# Side-chain recognition between a minibinder and a DNA repair methyltransferase

The target is a bacterial methylated-DNA--[protein]-cysteine S-methyltransferase.

Target sequence: MNTFEIIYETVRGIPKGKVATYGQIALLSGNPRLARVVGYALHVNPEPGKIPCHRVVNRFGRVSEAFAFGGKNAQTDLLRNEGVEVSDDGTVDLKRFLWDGK

Starting binder sequence: LSEAARRRLGREVRRMARRLRRARSRRERYEAFKSFGEALLEIIEDMTEEELDEAIETLRRAFPKAVREAPTEAHKRELAREGRLQIRLLKDSA

Predicted structure:
């Protein structure tokens, strides 16, 4: 399983209604130094909707301006449809919504 | 940052640009981006934070060169956008 496949498998594990950070995904994928590349892997996700890349946010809880799979505030809408609160500036409260990694 | 790593970064940007130019489908475009990402991982895997900053600067210089060589305005725009995205993702995913 190559590095991107490991990242995607890790992202599949994020439960509906929760979020993870890029750094958390890198750590869970077996190399915490991959955080900078995780964003790239999610940008080129081959299975939008099946790999829940919308559930990944940065270390401040912010959604990505570069989210590729909707052309507008699509990441925010997807998260809100799953019960995740997203502020008007695109921030998720990690105290409430961060996945525990299990 | 070694001169070999700088040259490899530039070479991989040019390789991705050529593959994007030849791509006839969304899947072929995806494979070009994925292949670049895999090469980037190999190059940066053991870098220090200082070396990563130098690698980002190398990419910042390499993308405009590739954009100038792209054959159409649509290819130039796509490659310029991808270059800015790559750099932003590397800086923001920490």
């Amino acid at each position: 399983m190559n590095t991107f496949e490991i990242i995607y498998e890790t992202v599949r594990g994020i439960p509906k209604g929760k979020v993870a950070t890029y750094g958390q995904i890198a750590l869970l994928s077996g190399n915490p130094r991959l955080a900078r590349v995780v964003g790239y892997a999610l940008h080129v996700n081959p299975e939008p909707g099946k790999i829940p890349c919308h559930r990944v946010v940065n270390r401040f809880g912010r959604v990505s301006e570069a989210f590729a799979f909707g052309g507008k505030n699509a990441q925010t809408d997807l998260l809100r449809n799953e019960g995740v609160e997203v502020s008007d500036d695109g921030t998720v409260d990690l105290k409430r919504f961060l996945w525990d990694g299990k | 940052l070694s001169e070999a790593a700088r040259r490899r970064l530039g070479r991989e940007v040019r390789r991705m640009a050529r593959r994007l130019r030849r791509a006839r489908s969304r899947r072929e475009r995806y494979e070009a981006f994925k292949s670049f990402g895999e090469a980037l991982l190999e190059i940066i895997e053991d870098m220090t934070e200082e070396e990563l900053d130098e690698a980002i600067e190398t990419l910042r210089r390499a993308f405009p060169k590739a954009v100038r060589e792209a054959p159409t305005e649509a290819h130039k725009r796509e490659l310029a956008r991808e270059g800015r995205l790559q750099i932003r993702l590397l800086k923001d995913s920490a």

The site centres on a largely helical stretch of the target, running from the positively charged Arg33 and Arg36 through Val37, Tyr40 and His43 to Val44. Around it lie the target's Thr3, Phe4 and Tyr22, and loops bearing Pro46, Glu65 and Ala66. The binder, a 94-residue helical minibinder, meets this surface mainly with helices 2 and 4, while helix 3 and the loop before it face the arginines.

All structures and binding effects here are computed estimates that await experimental confirmation. Each mutant is made from, and compared with, the best design so far, called the incumbent.

## Glu82 to Arg

Change Glu82 to Arg and what you get is a decline in predicted binding. The glutamate, on binder helix 4, only grazes the target's His43. The mutant cannot be placed reliably on the target, so the contacts leave the cost of this charge reversal unexplained. The starting design remains the incumbent.

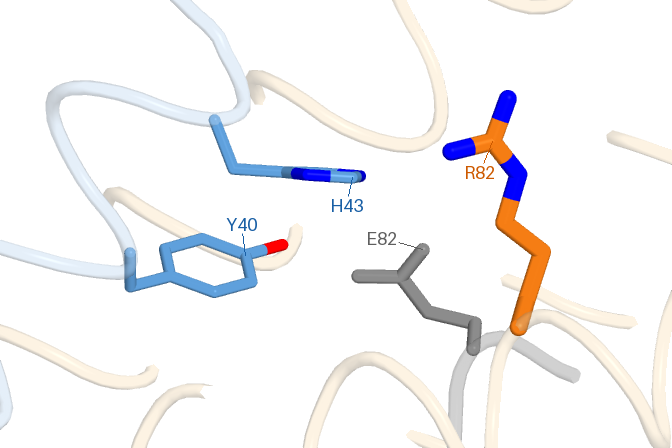
Glu82 to Arg beside the target's Tyr40 and His43, with the old side chain in gray, the new one in orange and target residues in blue. These views use one predicted model apiece and draw its polar contacts as dashes; the text counts only contacts that most of the models share.

## Leu89 to Ala

The consequence of Leu89 to Ala is stronger predicted binding. From helix 4, the leucine lies against the target's Gly39, Tyr40 and His43, whereas alanine reaches only His43.

Elsewhere, binder Asp92 gains a hydrogen bond to target Ser64. At target Arg36, binder Ile56 takes over from Leu52 as a contact, and Leu90 loses a backbone hydrogen bond. Binder Arg88 trades its salt bridge with target Glu65 for simple contact. The smaller side chain may let the helices settle more comfortably, and Ala89 is carried forward.

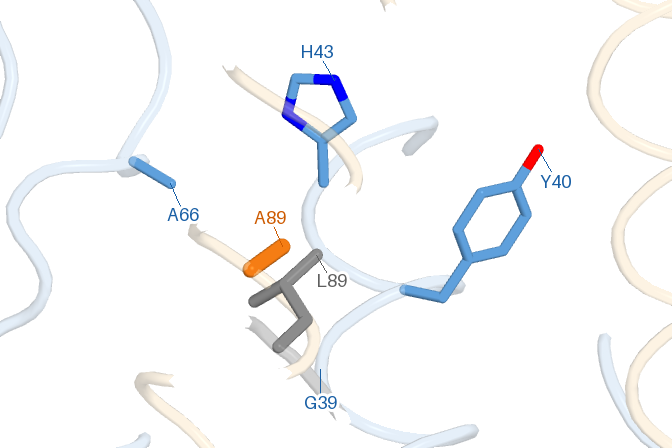
Leu89 to Ala, with the target's Gly39, Tyr40, His43 and Ala66.

## Ile56 to Asp

After Ile56 to Asp, the binder is expected to bind more loosely. The isoleucine, on helix 3, rests against target Arg36. An acid might seem a natural partner for arginine, but the mutant yields no dependable bound structure. Lost nonpolar surface and aspartate's poor fit in helices are both plausible causes. Ile56 stays.

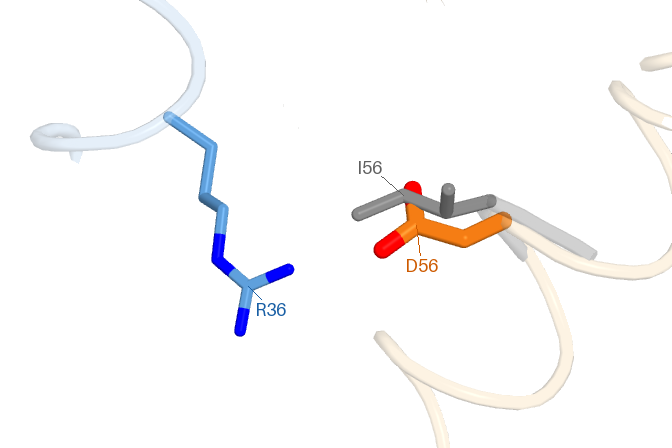
Ile56 to Asp near target Arg36, with the mutant laid onto the incumbent's pose.

## Glu49 to Phe

Glu49 to Phe, when compared with the incumbent, produces far looser predicted binding. This helix 3 glutamate forms a salt bridge with target Arg36, which an uncharged ring cannot reproduce. Loss of the charge pair is a likely cause, although the mutant's placement is too uncertain to confirm it. Glu49 is retained.

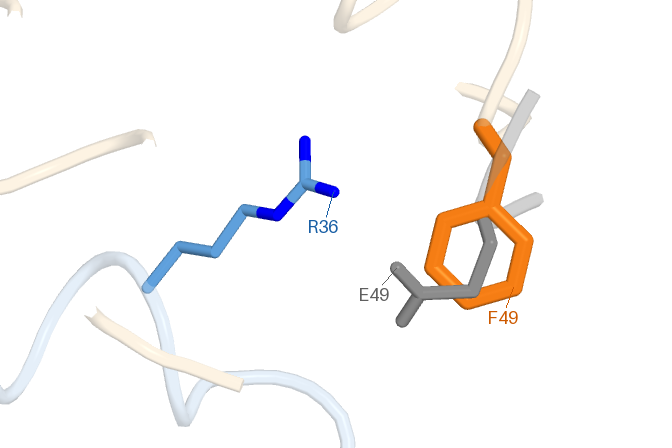
Glu49 to Phe beside the target's Arg36.

## Ile44 to Phe

Introduce Phe in place of Ile44 and predicted binding improves. Near the end of helix 2, the isoleucine brushes target Val37, while the phenylalanine lightly meets both Val37 and Arg33. The larger side chain may fill space better, but such faint contacts do not fully explain the gain. Phe44 joins Ala89 in the incumbent.

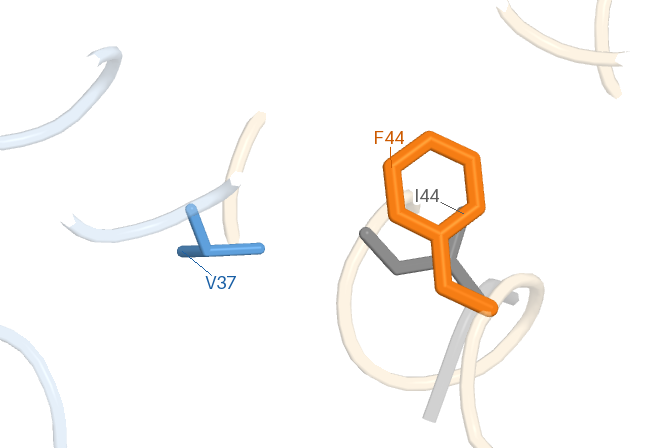
Ile44 to Phe beside the target's Val37.

## Leu90 to Gln

The consequence of Leu90 to Gln is greatly weakened binding in the prediction. Leucine on helix 4 sits against target Arg36, and with glutamine no trustworthy arrangement of the complex emerges. Arginine has a hydrocarbon stem beneath its charged tip, and a polar amide may be a poorer neighbour for it. Leu90 stays.

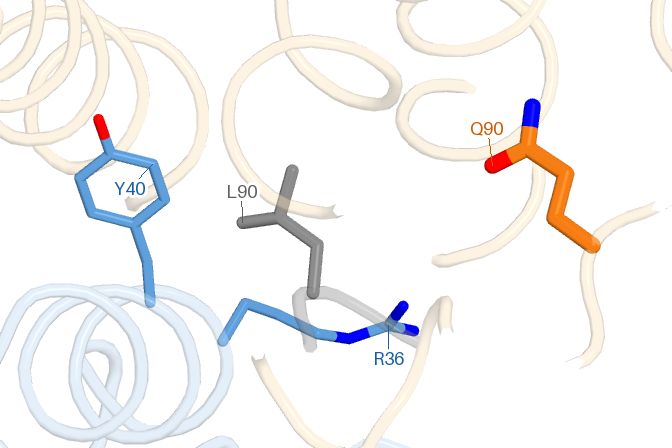
Leu90 to Gln, overlaid on the incumbent's pose, with the target's Arg36 and Tyr40.

## Phe36 to Trp

After Phe36 to Trp, the binder is predicted to bind much more loosely. The phenylalanine on helix 2 leans on target Tyr40. Tryptophan keeps that contact and adds a hydrogen bond to the same residue, so the contacts do not account for the loss. The bulkier indole may be hard to accommodate, and the incumbent keeps Phe36.

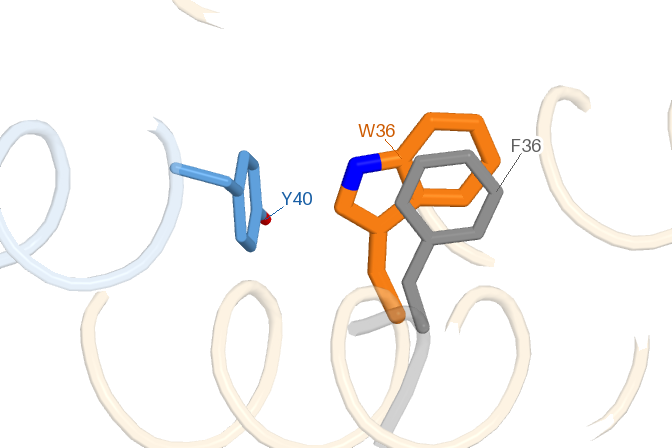
Phe36 to Trp next to the target's Tyr40.

## Phe33 to Ile

Set against the incumbent, Phe33 to Ile produces far looser computed binding. This helix 2 phenylalanine touches target Val44 and shares a backbone hydrogen bond with target Tyr40. Isoleucine makes no lasting contact with the target.

Binder Leu40 gains contact with Tyr40, binder Gln86 forms a hydrogen bond to it, and binder Leu41 exchanges the target's Leu34 for Phe4. These adjustments apparently cannot replace the reach of the ring, and Phe33 is retained.

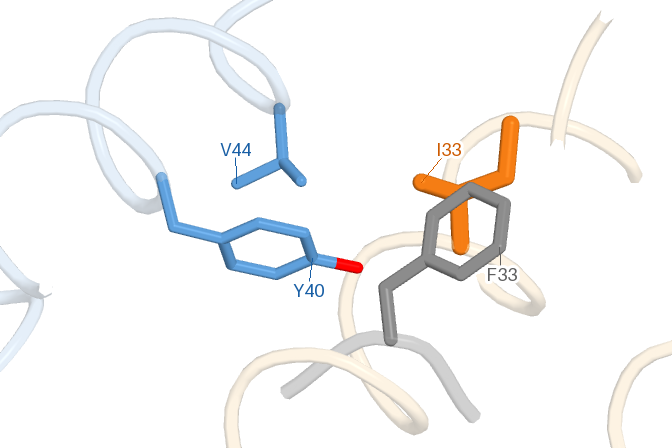
Phe33 to Ile, with the target's Tyr40 and Val44.

## Tyr30 to Arg

Change Tyr30 to Arg and what you get is a steep decline in predicted binding. From helix 2, the tyrosine spans the target's Val44 and Pro46. Arginine keeps only Pro46, and the hydrogen bond from binder Glu82 to target His43 also disappears. A broad ring probably covers this nonpolar patch better than a flexible, charged chain. Tyr30 stays.

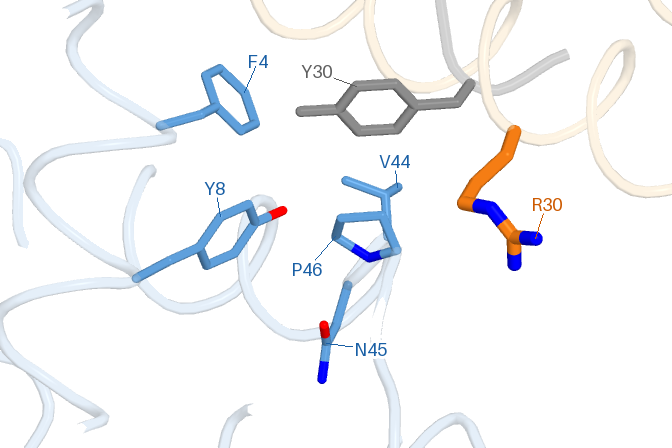
Tyr30 to Arg among the target's Phe4, Tyr8, Val44, Asn45 and Pro46.

## Leu52 to Phe

The consequence of Leu52 to Phe is much stronger predicted binding. In the incumbent, this helix 3 leucine has no persistent contact with the target, but phenylalanine reaches target Arg36.

Binder Phe44 now lies against the same arginine, and both Phe44 and the binder's loop residue Met47 gain backbone hydrogen bonds to it. A salt bridge from binder Asp53 to Arg36 is lost. Enclosing the arginine with rings and backbone partners seems to outweigh that loss. Phe52 is carried forward with Phe44 and Ala89.

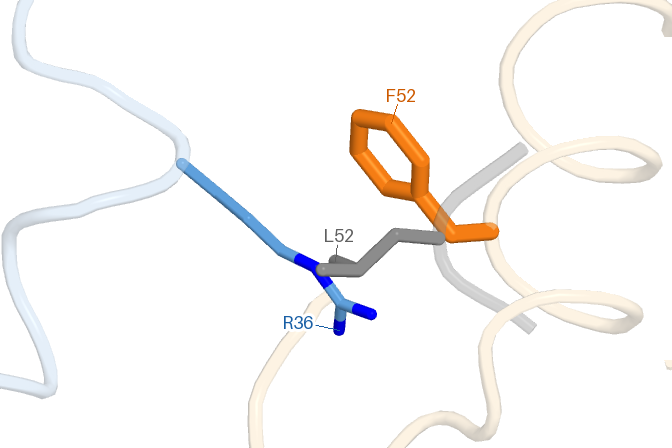
Leu52 to Phe beside the target's Arg36.

## Glu49 to Asp

After Glu49 to Asp, the binder is expected to bind about as before. Aspartate is shorter by a methylene group but preserves the salt bridge to target Arg36. Together with the phenylalanine mutant at this position, this suggests that charge matters more here than exact length. The incumbent keeps Glu49.

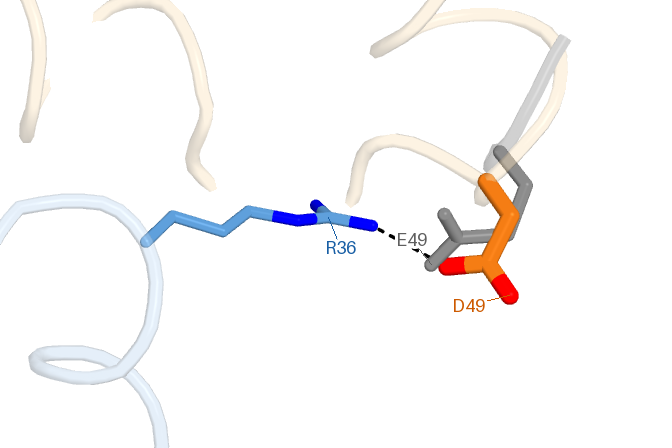
Glu49 to Asp next to the target's Arg36.

## Arg88 to Tyr

Arg88 to Tyr, compared with the incumbent, produces roughly equivalent predicted binding. The arginine on helix 4 rests on target Ala66, whereas tyrosine only skims Glu65 and Ala66 in that loop. Neither the positive charge nor the closer contact appears to contribute much. Arg88 remains.

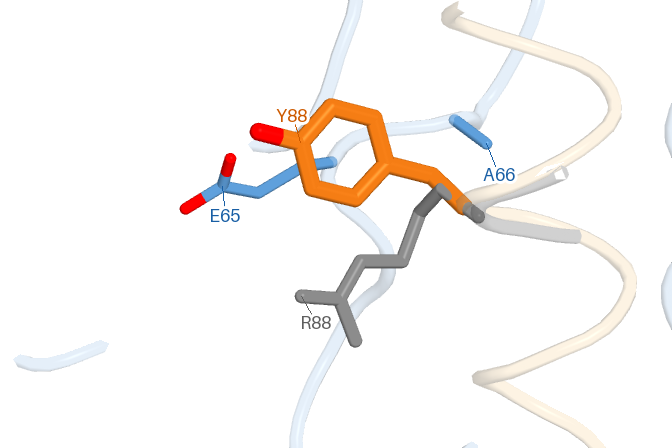
Arg88 to Tyr, with the target's Glu65 and Ala66.

## Lys34 to Met

Introduce Met in place of Lys34 and there is no clear shift in predicted binding. Both side chains extend from helix 2 to meet target Phe4, which suggests that lysine acts through its hydrocarbon portion. Binder Tyr30 loses touch with target Val44 at no evident cost. The change is not adopted.

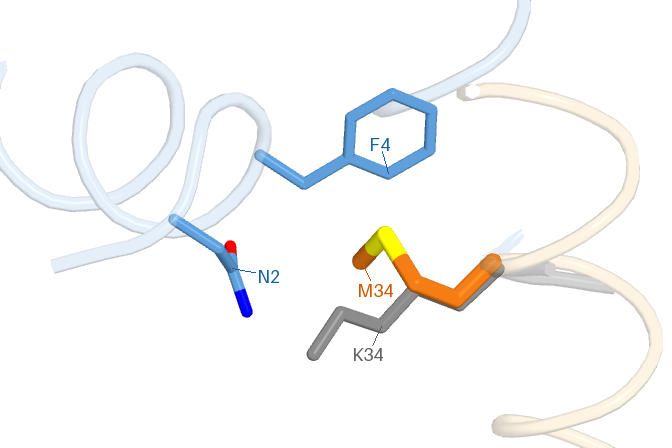
Lys34 to Met near the target's Asn2 and Phe4.

## Tyr30 to Thr

The consequence of Tyr30 to Thr is weaker predicted binding. In the present incumbent, the tyrosine covers the target's Tyr8, Val44 and Pro46, while the short threonine reaches only Pro46. As with arginine at this position, the likely deficit is the ring's overall coverage of the patch. Tyr30 is retained.

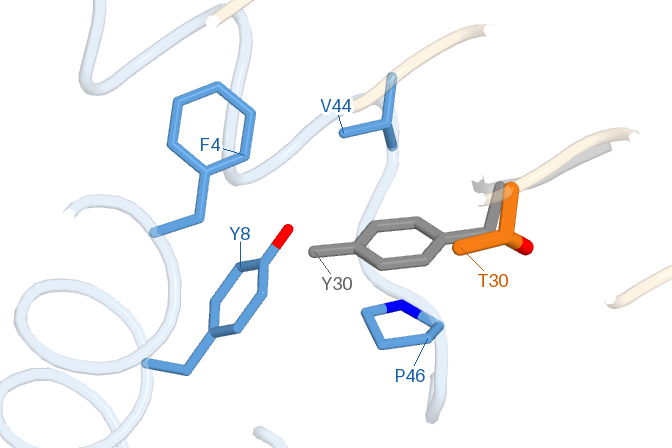
Tyr30 to Thr among the target's Phe4, Tyr8, Val44 and Pro46.

## Lys34 to Ser

After Lys34 to Ser, the binder is predicted to bind much as before. Even this small polar residue maintains contact with target Phe4, so the interaction probably needs only the part of the side chain nearest the backbone. The incumbent is unchanged.

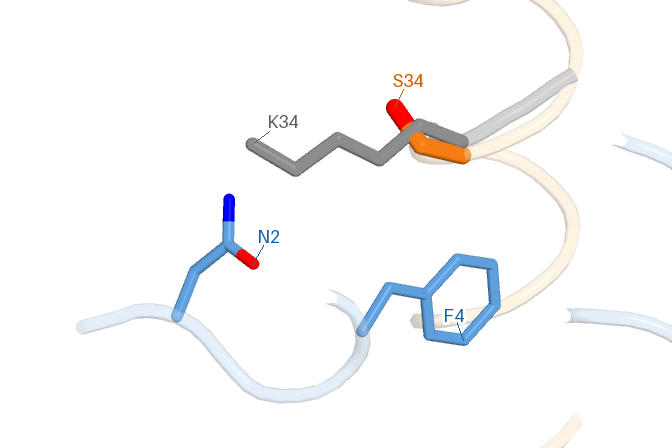
Lys34 to Ser, with the target's Asn2 and Phe4.

## Glu45 to Tyr

Relative to the incumbent, Glu45 to Tyr produces comparable computed binding. The glutamate, in the loop after helix 2, makes only glancing contact with target Arg33. Tyrosine lies against that arginine and adds a backbone hydrogen bond to it, while binder Arg88 regains its salt bridge with target Glu65. Why these additions bring no clear benefit is not apparent from the contacts. Glu45 stays.

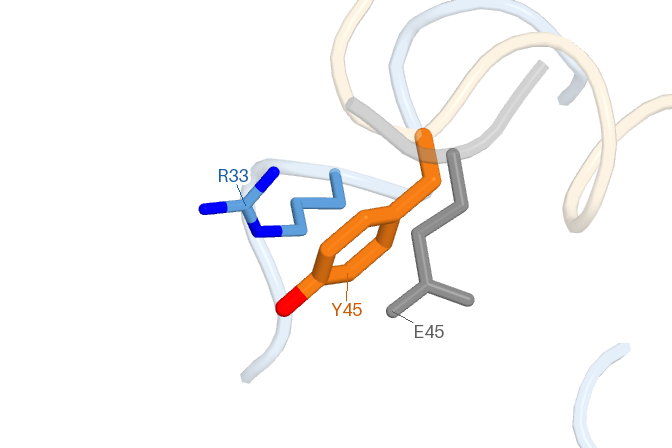
Glu45 to Tyr beside the target's Arg33.

## Lys34 to Leu

Change Lys34 to Leu and predicted binding holds about level. Leucine preserves the contact with target Phe4 and also reaches target Asn2. Since lysine, methionine, serine and leucine all fare alike, the position seems largely indifferent to size and charge. Lys34 remains.

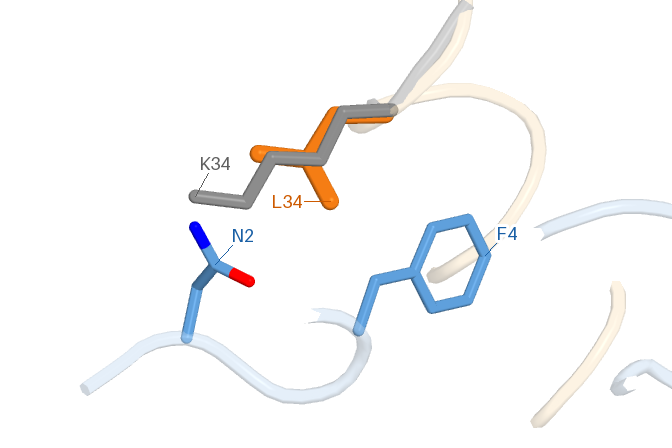
Lys34 to Leu next to the target's Asn2 and Phe4.

## Phe44 to Asp

The consequence of Phe44 to Asp is far weaker predicted binding. The phenylalanine nestles against the target's Arg36 and Val37 and makes a backbone hydrogen bond to Arg36. Aspartate sustains none of this, despite its complementary charge, and a new contact between binder Leu85 and target Ala66 does not compensate. With isoleucine also ranking below phenylalanine, the position appears to favor a large nonpolar side chain. Phe44 stays.

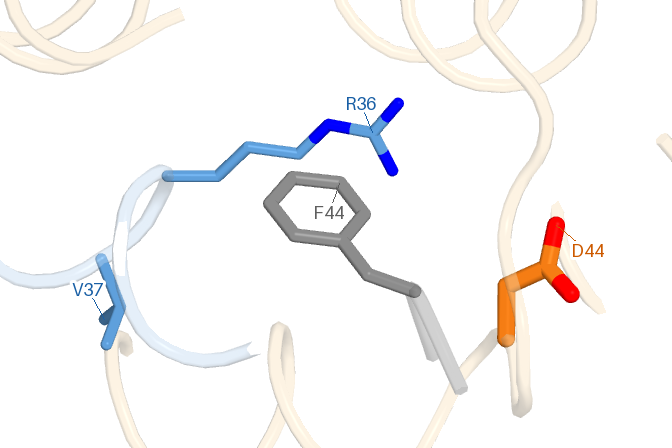
Phe44 to Asp, with the target's Arg36 and Val37.

## The best design and what the target favors

The best design combines Ile44 to Phe, Leu52 to Phe and Leu89 to Ala. It ranks far above the start in predicted binding, and its interface is modelled with confidence.

Final binder sequence: LSEAARRRLGREVRRMARRLRRARSRRERYEAFKSFGEALLEIFEDMTEEEFDEAIETLRRAFPKAVREAPTEAHKRELAREGRLQIRALKDSA

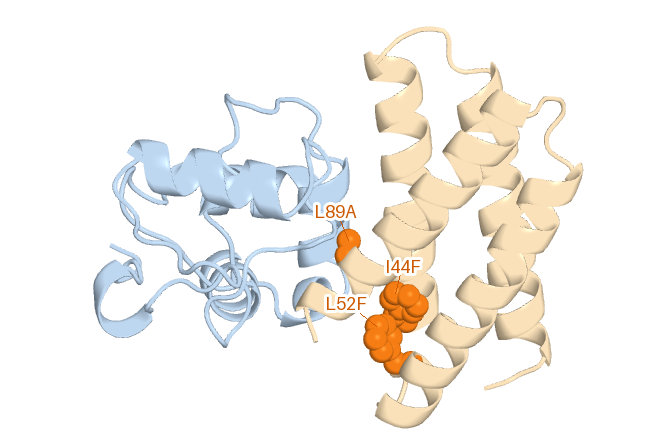
The final complex, with the target in pale blue, the binder in pale orange and the changed side chains Phe44, Phe52 and Ala89 as orange spheres.

The predictions favor a binder that surrounds target Arg36, using phenylalanines at binder positions 44 and 52, backbone hydrogen bonds from 44 and 47, and either Glu or Asp at 49. Charge matching alone is a poor guide, since aspartate is disfavored at 44 and 56. Nonpolar character also seems preferred at binder position 90, where leucine outranks glutamine and, in the final design, meets target Tyr40.

Along binder helix 2, the predictions favor Tyr30, Phe33 and Phe36 as an aromatic face for the target's Tyr8, Tyr40, Val44 and Pro46. They argue against removing the ring at 30 or 33, or enlarging it to tryptophan at 36. On helix 4, opposite target His43, they prefer the small alanine at 89 and glutamate over arginine at 82. Binder positions 34, 45 and 88 tolerate the changes tried, and offer the most freedom once the aromatic face and the pocket for Arg36 are in place.